Designing a minibinder against a large polyvalent protein associated domain

The target is a bacterial large polyvalent protein associated domain-containing protein, possibly a single domain of it.

Target sequence: MMYPYMTLADETEIVHSQIIEKDGMRKVIVNFERPTEDGFDSARCELPDYKWTERQGYSDEEIAMFEELLHNNAHLLYRYAENGGIQIA

Starting binder: SSPSEREAFQKAKEAFNERFRKQVGKAKEEVEKAGGADREKAEAALQQLLRELREEHREEFEANQ

This is the structural model for those sequences.
Amino acid sequence: MMYPYMTLADETEIVHSQIIEKDGMRKVIVNFERPTEDGFDSARCELPDYKWTERQGYSDEEIAMFEELLHNNAHLLYRYAENGGIQIA
Amino acid sequence: SSPSEREAFQKAKEAFNERFRKQVGKAKEEVEKAGGADREKAEAALQQLLRELREEHREEFEANQ
Repeated sequence: MMYPYMTLADETEIVHSQIIEKDGMRKVIVNFERPTEDGFDSARCELPDYKWTERQGYSDEEIAMFEELLHNNAHLLYRYAENGGIQIA
Repeated sequence: SSPSEREAFQKAKEAFNERFRKQVGKAKEEVEKAGGADREKAEAALQQLLRELREEHREEFEANQ
């Protein structure tokens, strides 16, 4: 189950998983999804290793910007992943 | 995954994108045709449609590694 985190100015929605314990690590999966004319651009990153496992439609520059955003937000992403995400009223 | 599973996934993705284009295209046409308060309603309907399509896309195509 993925939880909303943030929506960027280009309509990219950032969502995250709950904590996933695998390979002796506590992982958080982060997806980036942007609507286009013909479907969604998408990207997927696994924390804490910052491993990009999917990418469709986003440029190298956009992925680099997302990785910087993830570095700046990793603490909150993990905290929300432990608590079931951000509640939206 | 097997070759037939990959082919089925690709066909499902193509069908989703065709449906996305038709539904979103129609909703965008309604926004362009609308004026005044009707435009605000049409824009809200477009955003609701995008949210539903995003959720469907995530459930169907962004599963697990």

All structures and binding outcomes here are computed estimates, and none has been tested by experiment.

Problem: What happens if we swap arginine 58 to isoleucine in the binder's second helix?

Solution: The mutant is predicted to bind better and becomes the parent sequence, on which further swaps are made. Arg58 only grazes the target's Val15 and Glu33, whereas Ile58 packs against Glu33, suggesting that a compact hydrophobic group suits this strand surface. The binder's Glu62 also gains a hydrogen bond to target Ser42, though it nears the like-charged Glu54.

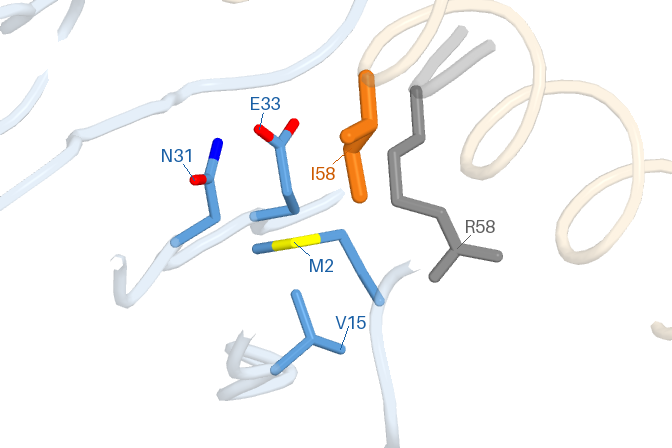
Arginine 58 to isoleucine, with the old side chain gray, the new one orange, and target Met2, Val15, Asn31 and Glu33 blue. Here and below, any dashes link polar atoms that lie close in one sampled model; the text goes by what most predictions agree on, which may be fewer bonds.

Problem: How does the binder fare with phenylalanine 20 to valine, arginine 21 to lysine and leucine 53 to arginine?

Solution: It is predicted to bind far worse, with no reliable placement on the target. In the parent sequence, first-helix Phe20 lies along target Pro35 through Phe40, Arg21 forms a salt bridge with target Asp38, and Leu53 rests on target Phe40. Lost hydrophobic packing is plausible, but no single swap can be blamed.

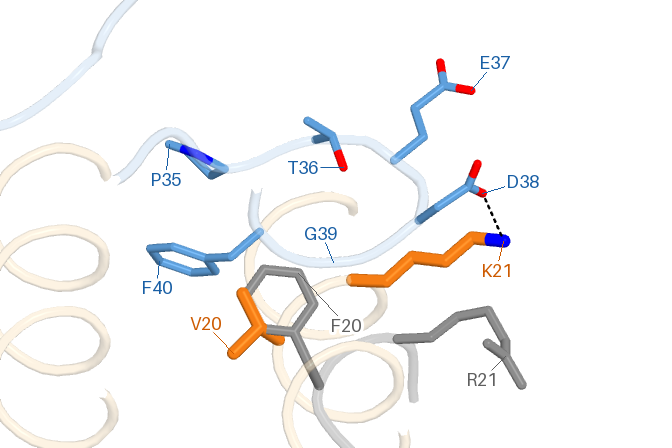
Phenylalanine 20 to valine and arginine 21 to lysine, beside target Pro35 through Phe40.

Problem: What about leucine 50 to tryptophan, leucine 53 to phenylalanine and alanine 63 to glutamate, all in the second helix?

Solution: Together they are predicted to be harmful and are dropped. Trp50 keeps the contact with target Pro35 and adds Glu11, Phe53 still meets target Phe40, and position 63 keeps its backbone hydrogen bond to target Arg44. These contacts do not explain the decline.

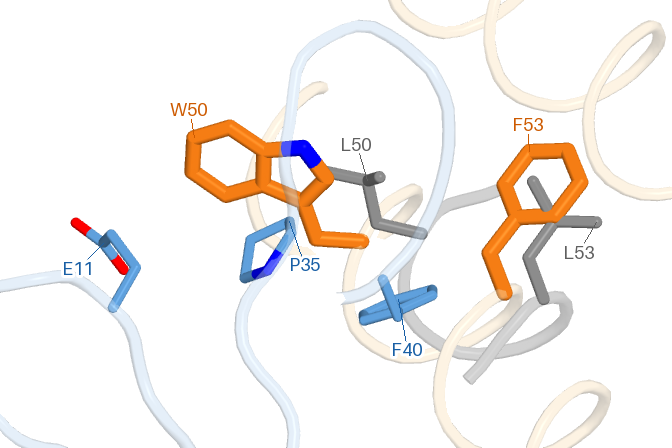
Leucine 50 to tryptophan and leucine 53 to phenylalanine, with target Glu11, Pro35 and Phe40.

Problem: Near the end of that helix, what does phenylalanine 61 to threonine do?

Solution: This swap is predicted to be helpful, and it stays. Phe61 has no lasting target contact, while Thr61 brushes target Glu54. The benefit may come through the binder's Glu62, which loses its hydrogen bond to target Ser42 but gains a salt bridge with Arg44 and escapes the like charges of Glu33 and Glu54.

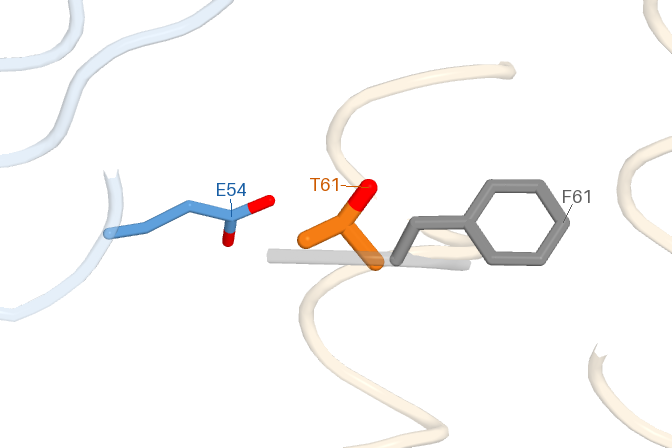
Phenylalanine 61 to threonine, near target Glu54.

Problem: Suppose we combine lysine 13 to tyrosine, phenylalanine 20 to arginine and glutamate 62 to phenylalanine. What follows?

Solution: The mutant is predicted to bind much worse, and no dependable complex emerges. Lys13 only skims target Gln56, but the other swaps remove Phe20's ring from the target's Pro35 to Phe40 stretch and Glu62's charge from beside target Arg44. Either loss could matter.

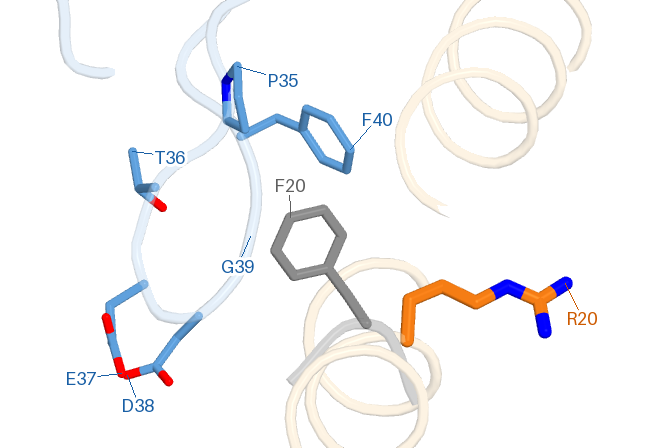
Phenylalanine 20 to arginine, beside target Pro35 through Phe40.

Problem: What do you expect from phenylalanine 20 to tyrosine, glutamate 32 to alanine and glutamine 48 to glutamate?

Solution: The set is predicted to be helpful, and all three enter the parent sequence. Tyr20 retains aromatic packing along target Glu37 through Phe40 and adds a hydrogen bond to the backbone of Thr36. Binder positions 32 and 48 have no steady target contact before or after. The new hydroxyl is an attractive explanation, though this mutant does not isolate it.

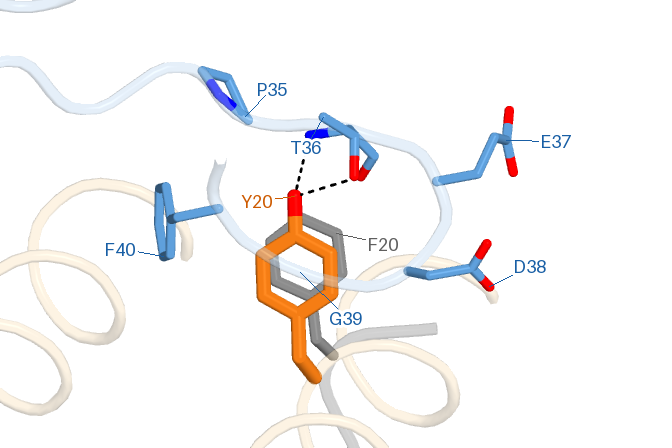
Phenylalanine 20 to tyrosine, with target Pro35 through Phe40.

Problem: Next door, how does arginine 21 to glutamine affect binding?

Solution: It is predicted to be harmless but no improvement, so Arg21 remains. Gln21 still leans on target Asp38, exchanging the salt bridge for a hydrogen bond to its backbone. A positive charge seems dispensable here.

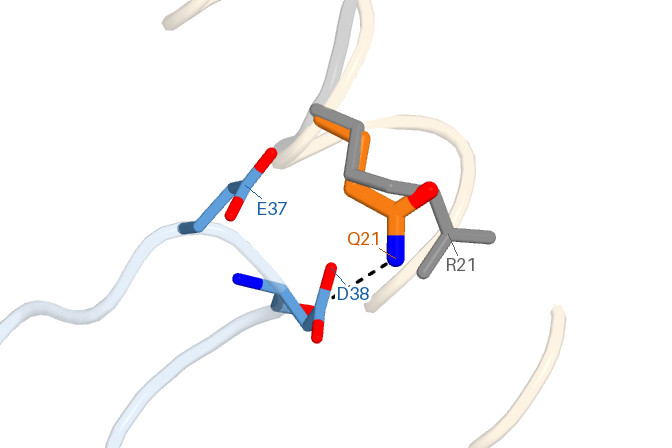
Arginine 21 to glutamine, beside target Glu37 and Asp38.

Problem: Where do asparagine 17 to threonine, tyrosine 20 to threonine and glutamine 65 to isoleucine leave us?

Solution: This combination is predicted to be very harmful, leaving the binder's position uncertain. It gives up Asn17, lightly touching target Asp38 and Gly39; Tyr20, with its packing and hydrogen bond; and the terminal Gln65, hydrogen bonded to target Glu54. Threonine is probably too short to replace tyrosine, but the other swaps may contribute.

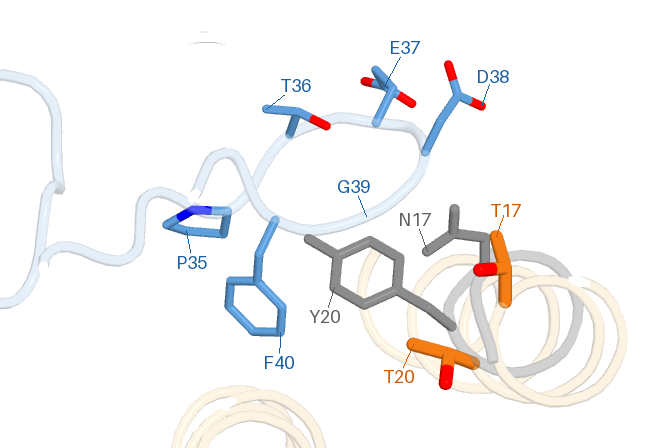
Tyrosine 20 to threonine and asparagine 17 to threonine, overlaid on the parent's pose by target Pro35 through Phe40.

Problem: In the first helix, what comes of lysine 13 to methionine?

Solution: The mutant is predicted to bind better and takes over as the parent sequence. Lys13 by now hydrogen bonds to target Gln56, whereas Met13 has no persistent target contact, and the binder's Arg21 loses its salt bridge with target Asp38. The contacts leave this gain unexplained.

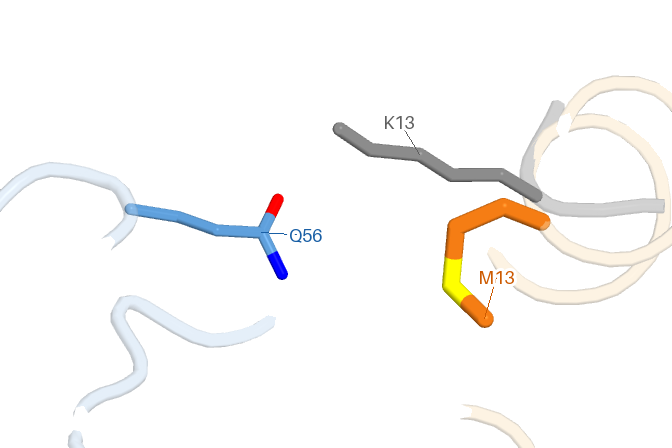
Lysine 13 to methionine, with target Gln56.

Problem: Back in the second helix, how does isoleucine 58 to histidine compare?

Solution: The swap is predicted to be strongly harmful. Ile58 nestles against target Met2, Asn31 and Glu33, while His58 instead hydrogen bonds to Glu33. The binder's Arg54 gains a salt bridge and a backbone hydrogen bond with that glutamate, but its Thr61 loses packing on target Glu54. The new polar contacts apparently cannot repay the lost packing.

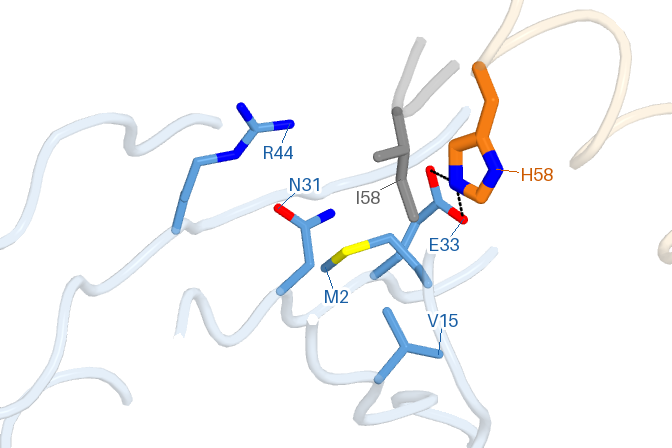
Isoleucine 58 to histidine, among target Met2, Val15, Asn31, Glu33 and Arg44.

Problem: What is the effect of leucine 53 to valine?

Solution: The binder is predicted to bind far worse and finds no trustworthy pose. Leu53 presses against target Phe40. Valine, shorter and less favorable in a helix, may fail to reach that ring or may unsettle the helix.

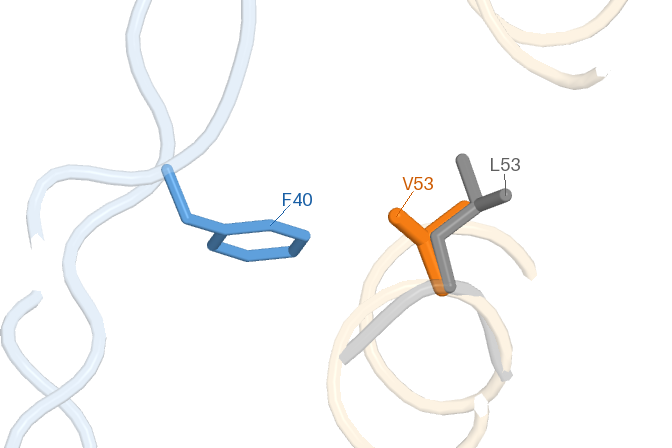
Leucine 53 to valine, placed on the parent's pose beside target Phe40.

Problem: One turn along, what about histidine 57 to tryptophan?

Solution: It is predicted to be very harmful. His57 lies against target Phe40 and hydrogen bonds to Glu33. Trp57 packs on both and on target Ser42, but its hydrogen bond goes to Ser42 instead. Although the binder's Arg21 regains its salt bridge, its Ile58 loses contact with target Asn31, so the larger ring may disturb the neighboring fit.

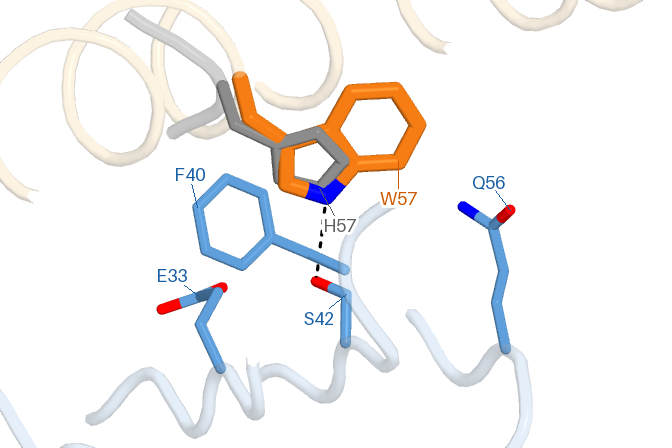
Histidine 57 to tryptophan, with target Glu33, Phe40, Ser42 and Gln56.

Problem: How do tyrosine 20 to phenylalanine, histidine 57 to phenylalanine and threonine 61 to phenylalanine work together?

Solution: The mutant is predicted to bind much worse, without a convincing complex. The replaced side chains hydrogen bond to the target's Thr36 backbone, Glu33 and Arg44, respectively, which phenylalanine's ring cannot do. Earlier parents tolerate Phe20 and Phe61, casting suspicion on Phe57 without proving it responsible.

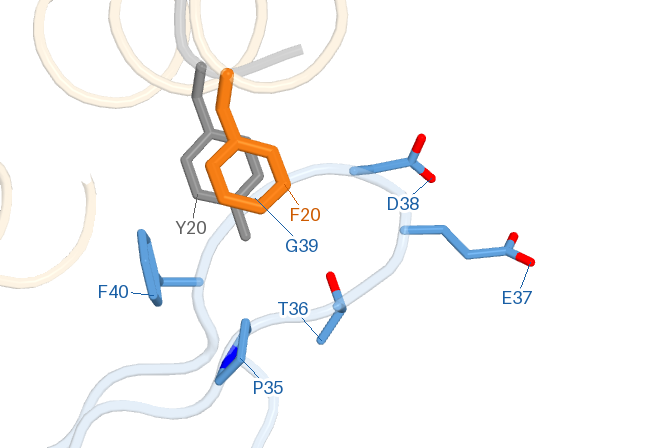
Tyrosine 20 to phenylalanine, along target Pro35 through Phe40.

Problem: What if we swap leucine 53 to methionine?

Solution: This is predicted to be harmless, with binding about level, and the parent sequence keeps leucine. Met53 also packs against target Phe40, presumably because its flexible hydrophobic chain has the reach that valine lacks.

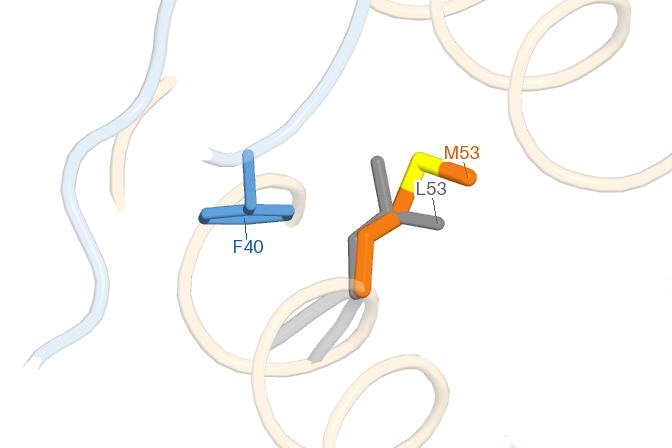
Leucine 53 to methionine, next to target Phe40.

Problem: How does the binder respond to tyrosine 20 to leucine?

Solution: It is predicted to bind far worse and cannot be placed with confidence. Tyr20 covers target Thr36, Asp38, Gly39 and Phe40 and hydrogen bonds to the Thr36 backbone. Since phenylalanine supports a complex without that bond, the missing flat ring is the likelier trouble.

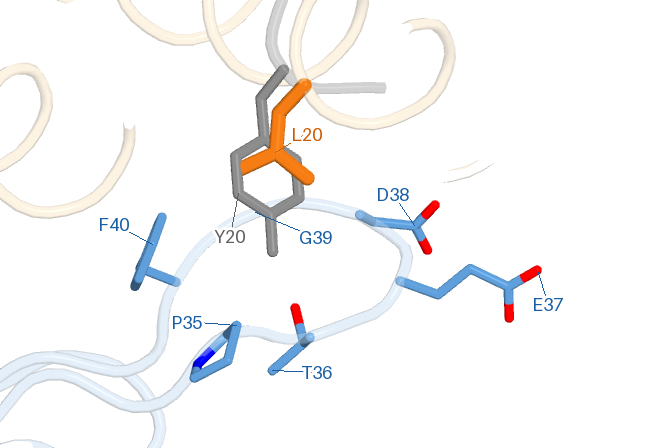
Tyrosine 20 to leucine, beside target Pro35 through Phe40.

Problem: A turn earlier in that helix, what does asparagine 17 to methionine bring?

Solution: The swap is predicted to be severely harmful, and no clear binding pose remains. Asn17 only grazes target Asp38 and Gly39, too little to explain so large an effect. A longer side chain might crowd that turn of the target.

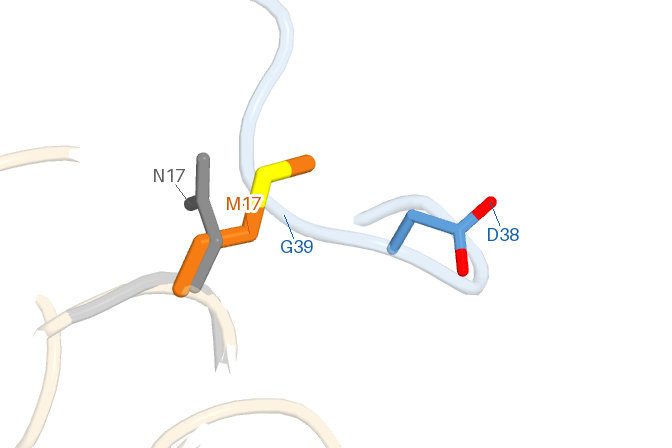
Asparagine 17 to methionine, superimposed on the parent's pose near target Asp38 and Gly39.

The best design carries lysine 13 to methionine, phenylalanine 20 to tyrosine, glutamate 32 to alanine, glutamine 48 to glutamate, arginine 58 to isoleucine and phenylalanine 61 to threonine. It is predicted to bind far better than the starting binder, with a confidently modeled interface.

Final sequence: SSPSEREAFQKAMEAFNERYRKQVGKAKEEVAKAGGADREKAEAALQELLRELREEHIEETEANQ

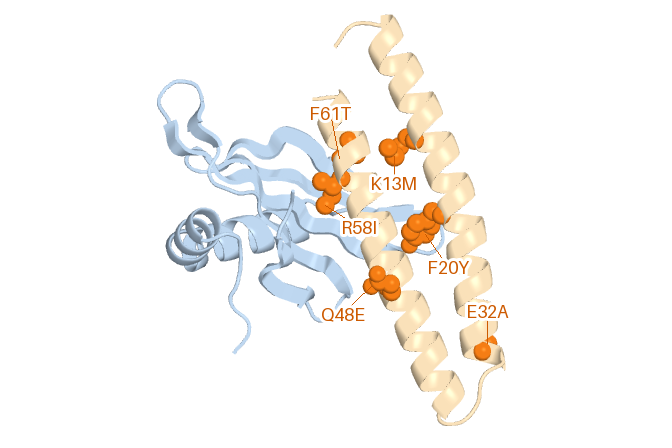
The final complex, with the target pale blue, the binder pale orange and side chains that differ from the start as orange spheres.

What, then, does this target want? The predictions favor surrounding its Phe40 with the binder's Phe16, Tyr20, Leu53, Arg54 and His57, flanked by Leu50 on target Pro35 and arginine or glutamine at 21 on target Asp38. On the binder, they favor an aromatic ring at 20, probably best as tyrosine, and leucine or methionine at 53. Against the target's strands, they favor histidine at 57 to bond with Glu33, hydrophobic isoleucine at 58 to pack on Met2, Asn31 and Glu33, and small, polar threonine at 61 beside Arg44 and Glu54.

The predictions argue against nonaromatic residues at binder position 20, methionine at 17, valine at 53, tryptophan at 57, and histidine or arginine at 58. In these models, preserving a close fit appears to matter more than adding bulk or salt bridges.